# A nanobody against Chloroflexota thioredoxin

The target was thioredoxin from Chloroflexota: MSEVNYVTKDKFKEDVLEAGTPILIDFTADWCGPCKMMAPVLAELAKEWEGKIKILKLDVDENKEIAARYGVMSIPTLMLFVNGEVAERLTGYKPKKKLIKKFREYIN

The starting nanobody, numbered sequentially rather than by an antibody scheme: QVQLQESGGGLVQAGGSLRLSCAASGNTFSINSMGWYRQAPGKEREFVAAILNPRFTLYADSVKGRFTISRDNAKNTVYLQMNSLKPEDTAVYYCASAPDDYWGQGTQVTVSS

Predicted structure:
Amino acid sequence: MSEVNYVTKDKFKEDVLEAGTPILIDFTADWCGPCKMMAPVLAELAKEWEGKIKILKLDVDENKEIAARYGVMSIPTLMLFVNGEVAERLTGYKPKKKLIKKFREYIN
Amino acid sequence: QVQLQESGGGLVQAGGSLRLSCAASGNTFSINSMGWYRQAPGKEREFVAAILNPRFTLYADSVKGRFTISRDNAKNTVYLQMNSLKPEDTAVYYCASAPDDYWGQGTQVTVSS
């Protein structure tokens, strides 16, 4: 079973900010119903976008410092990091079609 | 549409306290979370605090232990209790809501030394 891996504050610089490919972070929590609805969509996209956009999850309960640093007021929130900077930001549940449309330019 | 109205800003001496309020009106059923940003002259707008649900709050490191966010769902109002204020807290404070990104007009907080 292929899963979207978690990133923690201890590895955030190495795995996200210094990454050589675009990193899409899913800010999430176990208590978040809409996050659970979006998780299978992100798992499908992680496979489809292999080598183009890497998808990681960040648990906001365990990584409040990172969530606060990036001003995450709502979950789920998706943030695309490119060369260590936030290039795109989406809040709330989005169906697969909208996610593909939003991130199309980063997978070509 | 949602309208956000801040109040409670003003001038206060260092070490003092202020309580900001932000009342939401209109189609408030769409609001999931509310919070505060601030912008000092010549600086980028920065996150201050948010309340995502009754048991989950976030604070910027610079305000932890001094500021407390709370929410009254019956009034659709969020509060920011600001204690032990420092001159560095001087800024325009903006209320924001999510997920639909509504913003208030801002309220000035000035902390004199």

All structures and binding changes here were computed, not measured.

## CDR2 and its surroundings

The first mutant changed binder Leu58 to Thr. The leucine, in CDR2, had rested against Lys64 and Ala67 on a target helix. The edit was predicted to be unfavorable for binding. No reliable pose emerged, but a shorter, more polar side chain may have covered that patch poorly.

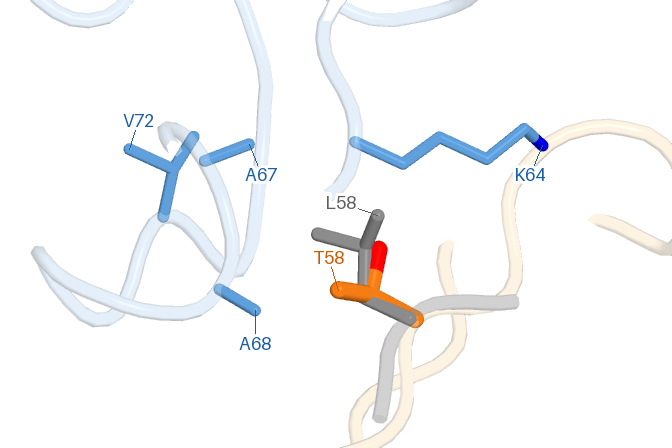
Leu58 to Thr beside target Lys64, Ala67, Ala68 and Val72, with the old side chain gray, the new one orange and target residues blue. Each close-up shows one of several predicted models, with close polar atoms joined by dashes; the discussion ignores those that don't recur across predictions.

The next mutant combined Ser33 to Asp in CDR1 with Asn53 to Tyr in CDR2. The serine had hydrogen-bonded to the backbone of target Met73, and the asparagine had lain against target Trp31. The pair amounted to a predicted downgrade. The model could not place the binder with confidence, so either the added charge or the added bulk could have been responsible.

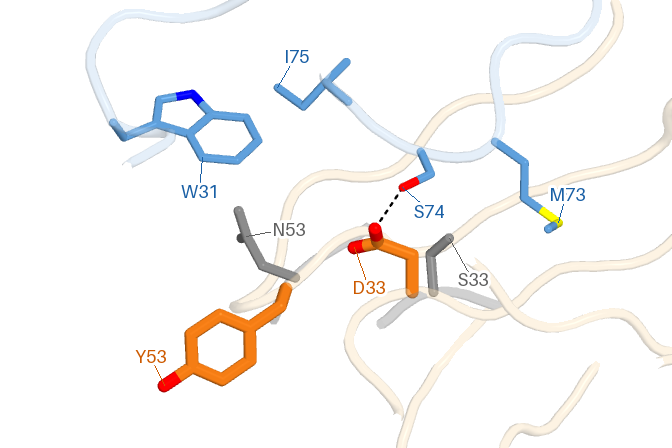
Ser33 to Asp and Asn53 to Tyr, near target Trp31, Met73, Ser74 and Ile75.

Binder Asn53, the neighbor of target Trp31, was then changed to Ser alone. With this edit, predicted affinity fell. The pose was again uncertain, leaving no contacts to explain the loss.

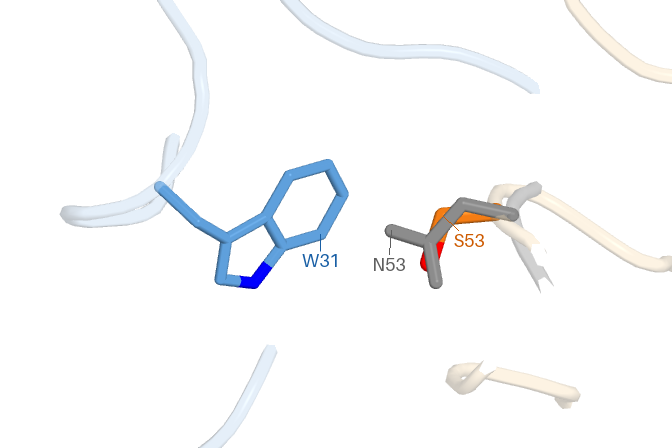
Asn53 to Ser, beside target Trp31.

Phe56 to Thr in CDR2 came together with Asp101 to Leu in CDR3. The phenylalanine had spread across target Trp31, Val60, Asp61 and Lys64, while the aspartate had no consistent partner. In the model, the pair appeared to boost binding, and both edits entered the baseline.

Thr56 hydrogen-bonded to target Asp61, and Leu101 made no lasting contact. Binder Lys64 gained a salt bridge to target Glu65, while binder Pro99 lost its backbone hydrogen bond to target Thr91. A small hydroxyl group plausibly suited the acidic neighbor better than a ring did.

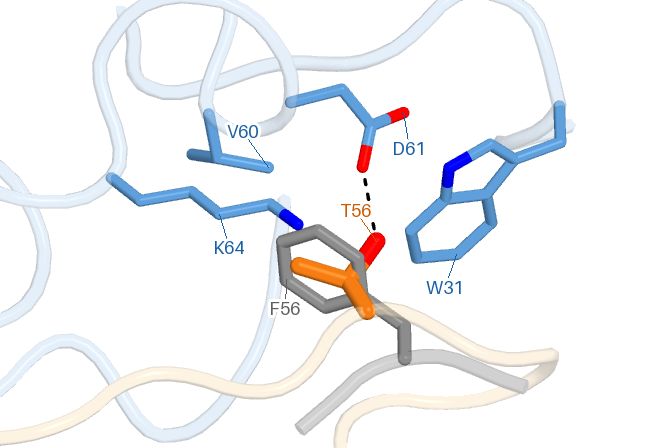
Phe56 to Thr, near target Trp31, Val60, Asp61 and Lys64.

The following mutant reverted Thr56 to Phe, removing the hydroxyl bonded to target Asp61 but keeping Leu101. Its complex was predicted to form less readily. The ring recovered its old contacts, but the salt bridge to target Glu65 disappeared. This isolated a benefit of Thr56 and suggested that polar pairing outweighed broad packing here.

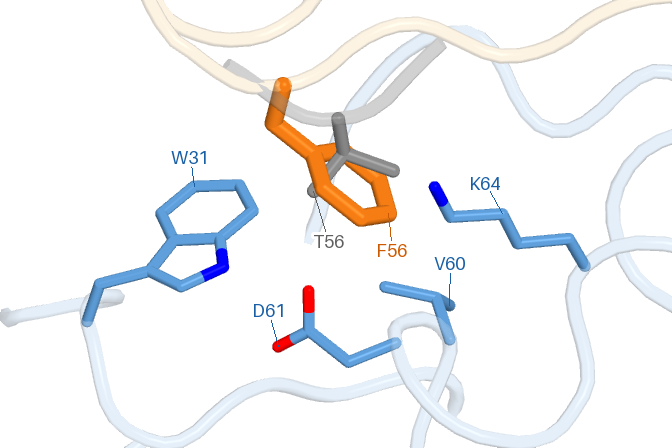
Thr56 to Phe, near target Trp31, Val60, Asp61 and Lys64.

Leu52 to Ile and Leu58 to Ile were tried together in CDR2. In this baseline, Leu52 touched target Met73, and Leu58 touched target Lys64, Ala67 and Ala68. The pair hurt computed binding. Ile52 still met Met73, but Ile58 lost target Lys64, and the salt bridge to Glu65 broke. Branching nearer the backbone may have fitted less well at either position.

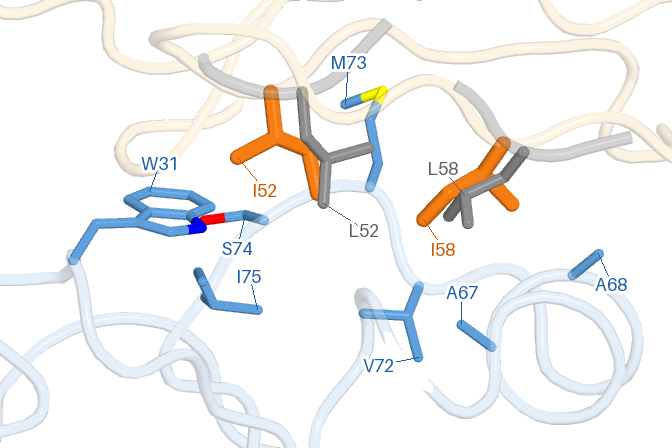
Leu52 to Ile and Leu58 to Ile, with target residues including Trp31, Ala67, Ala68 and Met73.

## The target loops carrying Met73 and Trp31

In CDR3, Ala98 to Val enlarged a residue that sat against target Met73. The edit was predicted to be strongly unfavorable. No dependable pose was found, though the extra methyl groups may have crowded a tight space.

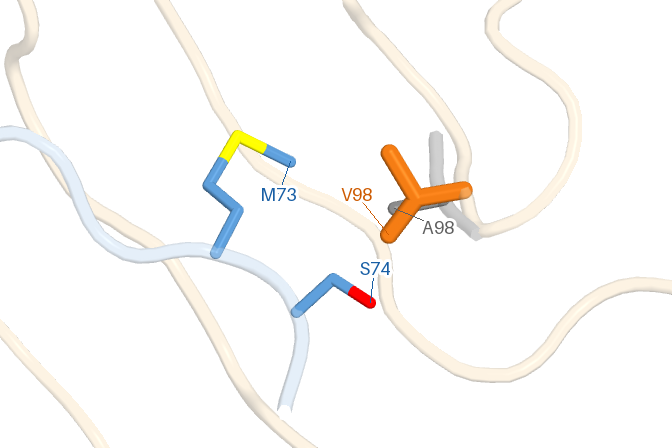
Ala98 to Val, beside target Met73 and Ser74.

Asn53 to Ser was tried again, now in a baseline where the asparagine only grazed target Trp31. This time it was a predicted upgrade and was carried forward. Ser53 settled against Trp31, perhaps because the smaller residue allowed a closer approach. The same edit had lost before Thr56 and Leu101 arrived, so its value evidently depended on the rest of the binder.

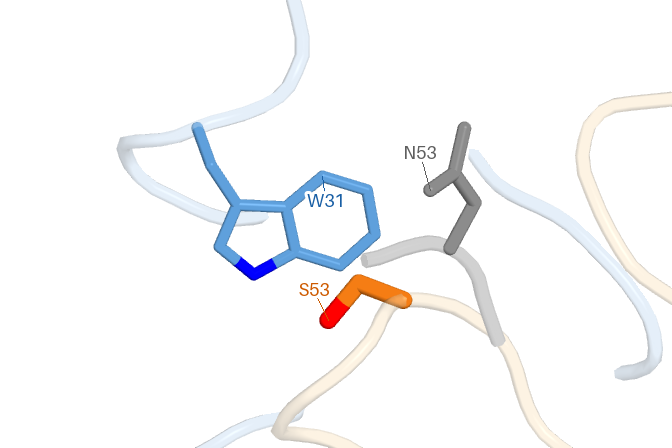
Asn53 to Ser, next to target Trp31.

Ala96 to Ser and Ser97 to Thr altered adjacent CDR3 residues, each in faint contact with target Met73. Carrying both, the binder dropped in predicted affinity. Ser96 packed against Met73, Thr97 remained marginal, and binder Ala98 reached target Ser74. The added contacts did not explain the loss, although a hydroxyl may have been a poor partner for nonpolar methionine.

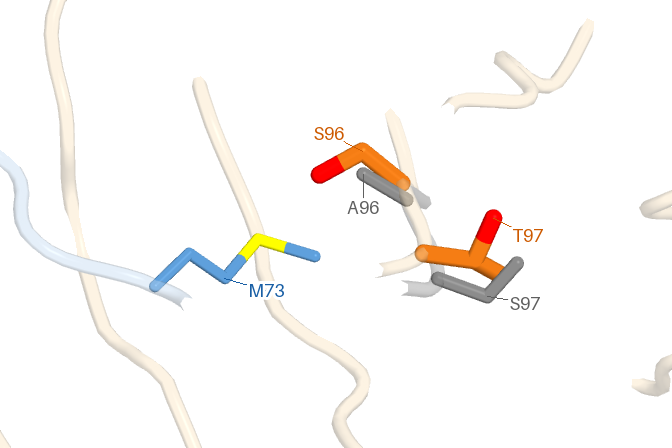
Ala96 to Ser and Ser97 to Thr, near target Met73.

Thr56 to Ile replaced a residue that both leaned on target Trp31 and hydrogen-bonded to target Asp61. In the model, this appeared to compromise binding severely. Ile56 touched both residues but could not form the hydrogen bond, and binder Leu52 lost Trp31. As with phenylalanine, a nonpolar group probably served the aspartate badly.

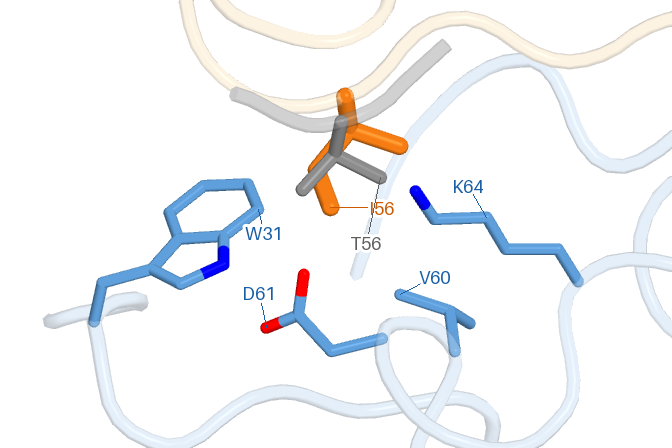
Thr56 to Ile, near target Trp31, Val60, Asp61 and Lys64.

Ala98 to Gly removed the methyl group resting on target Met73. The complex was predicted to form more readily, and Gly98 joined the baseline. Glycine only brushed target Met73 and Ser74, but binder Ala50 gained packing against Met73. Together with the valine result, this suggested that less bulk at position 98 let the methionine seat better.

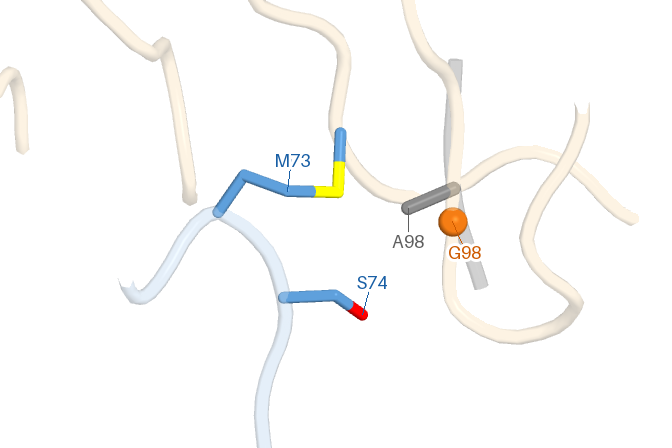
Ala98 to Gly, beside target Met73 and Ser74.

## The rim and core of the interface

Thr57 to Ser trimmed a CDR2 residue that scarcely reached target Lys64. The edit neither helped nor hurt computed binding, and the baseline kept threonine. Serine made the same faint contact, so the missing methyl group probably contributed little.

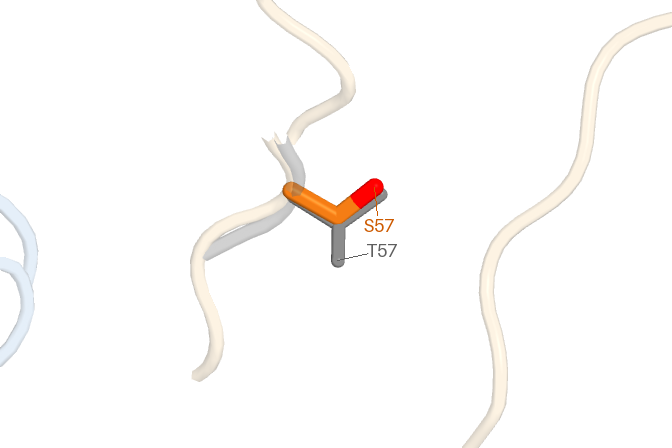
Thr57 to Ser, with no target residue near enough to be drawn.

Leu52 to Phe was paired with Leu101 to Arg. Leu52 had bridged target Trp31 and Met73, and Leu101 by now also touched Met73. The pair was predicted to be highly unfavorable, and it yielded no trustworthy pose. An oversized ring, a charge beside the methionine, or both could have disrupted the fit.

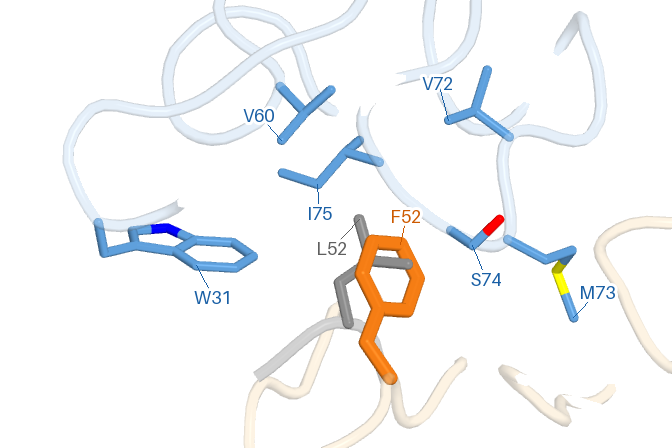
Leu52 to Phe, with target residues including Trp31, Val60, Met73 and Ile75.

Gly35 to Met in CDR1 and Ala50 to Gln in CDR2 enlarged two small residues. The glycine had skimmed target Met73, and the alanine had packed against it. The result was a major predicted downgrade.

The pose shifted, with Met35 contacting Met73 and Gln50 finding no stable partner. Binder Phe29 and Ser30 gained hydrogen bonds to target Tyr93 and Ser74, respectively. However, framework Tyr37 lost target Gly71 and Met73, and framework Phe47 lost target Ala68. The larger side chains likely filled space the methionine needed.

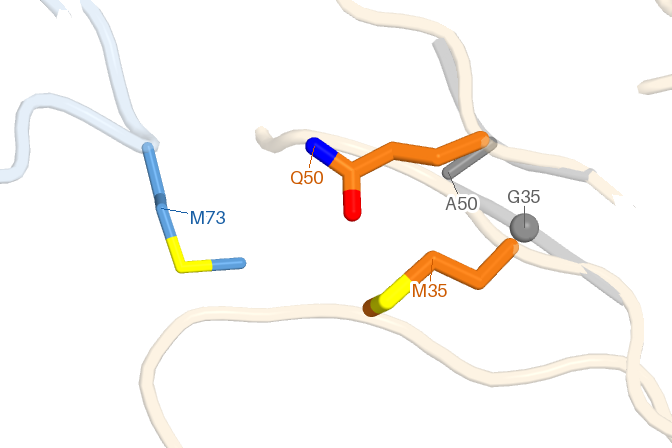
Gly35 to Met and Ala50 to Gln near target Met73, with the old binder laid onto the new pose.

Asn32 to Asp in CDR1 accompanied Thr57 to Met. The asparagine had no regular target contact, and the threonine lay just within reach of target Lys64. With both edits, predicted affinity rose, and both were kept. The contacts were essentially unchanged, so they neither explained the gain nor singled out one edit.

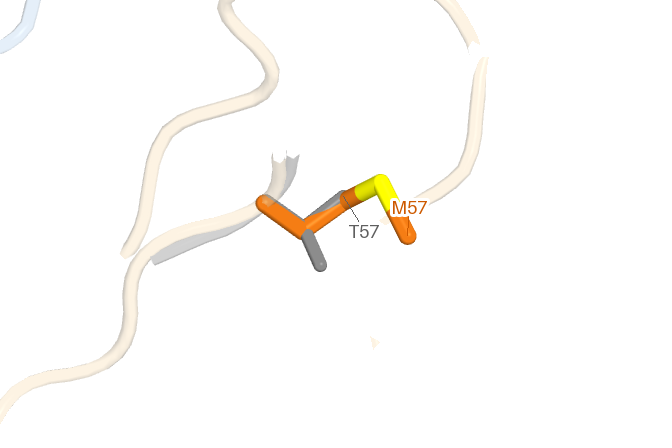
Thr57 to Met, with no target residue close enough to appear.

Binder Met57, still only grazing target Lys64, was next changed to Pro. In the model, binding appeared to suffer greatly, and no pose was convincing. Since threonine, serine and methionine had all been tolerated, proline probably distorted the backbone between the contacting residues Thr56 and Leu58.

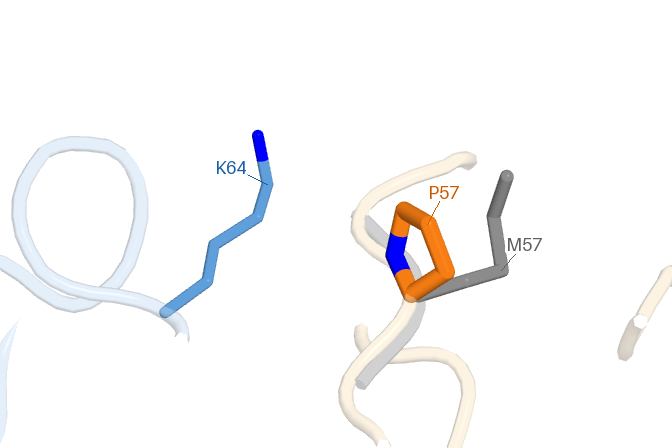
Met57 to Pro, near target Lys64.

Leu52 to Ile returned, now with Ser97 to Arg. The leucine had touched target Trp31 and Met73, while the serine barely met Met73. The complex was predicted to form far less readily. Ile52 kept Met73 but exchanged Trp31 for Ser74, and Arg97 added no firm contact. Losing the tryptophan may have mattered, though the arginine's effect could not be separated.

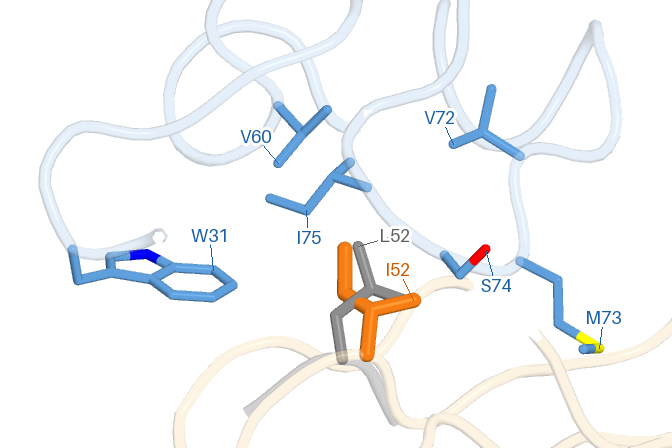
Leu52 to Ile, with target residues including Trp31, Met73, Ser74 and Ile75.

Ala96 to Ile enlarged a CDR3 side chain already lying against target Met73. The edit helped computed binding and was retained. Ile96 kept that contact, binder Asp32 gained a hydrogen bond to target Ser74, and binder Leu101 packed on target Thr91. This position apparently had room for nonpolar bulk that complemented the methionine.

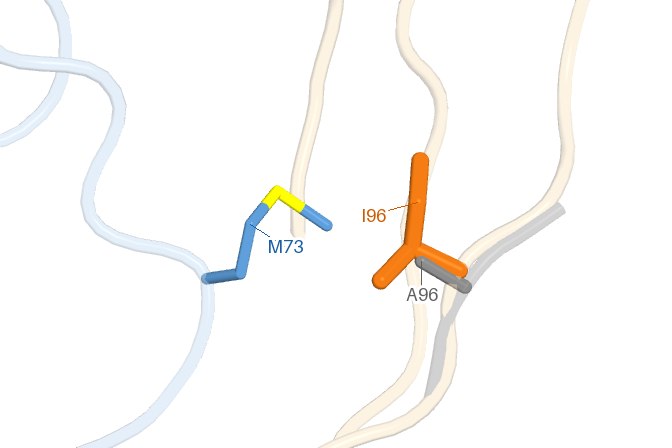
Ala96 to Ile, beside target Met73.

## The whole interface

That mutant was the best overall, with a confidently modelled interface and far better predicted binding than the start. It carried Asp32, Ser53, Thr56, Met57, Ile96, Gly98 and Leu101.

Its sequence was: QVQLQESGGGLVQAGGSLRLSCAASGNTFSIDSMGWYRQAPGKEREFVAAILSPRTMLYADSVKGRFTISRDNAKNTVYLQMNSLKPEDTAVYYCISGPDLYWGQGTQVTVSS

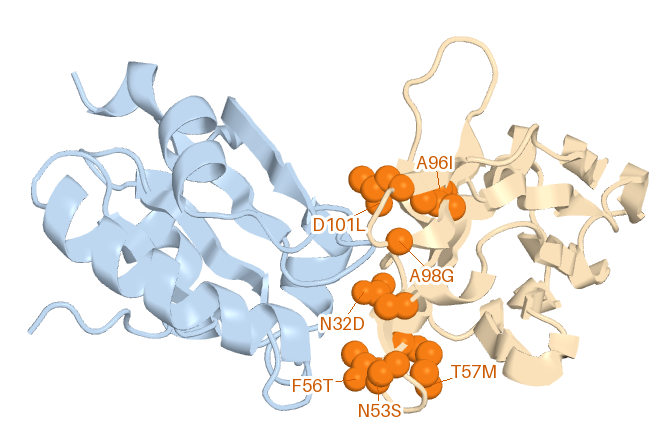
The final complex, with the target pale blue, the binder pale orange and side chains that differ from the start shown as orange spheres.

The predictions favored a nonpolar cradle for target Met73, built from binder Tyr37, Phe47, Ala50, Leu52 and Ile96, with small residues at 35 and 50 and glycine at 98. Binder Ser33 and Tyr37 anchored that target loop through hydrogen bonds to the backbone of Met73 and Gly71, and Asp32 bonded to target Ser74.

Around target Trp31, the preferred binder residues were Leu52, Ser53 and Thr56, whose hydroxyl also paired with target Asp61. Binder Leu58 and Phe47 covered the target helix, and Leu101 met target Thr91. Binder Lys64 paired with target Glu65, although binder Asp61 remained near that like charge.

The predictions argued against nonpolar replacements at binder position 56, proline at 57, valine at 98 and the joint enlargement of 35 and 50. Every mutant that replaced Leu52 or Leu58 also fared worse, though most carried a second edit.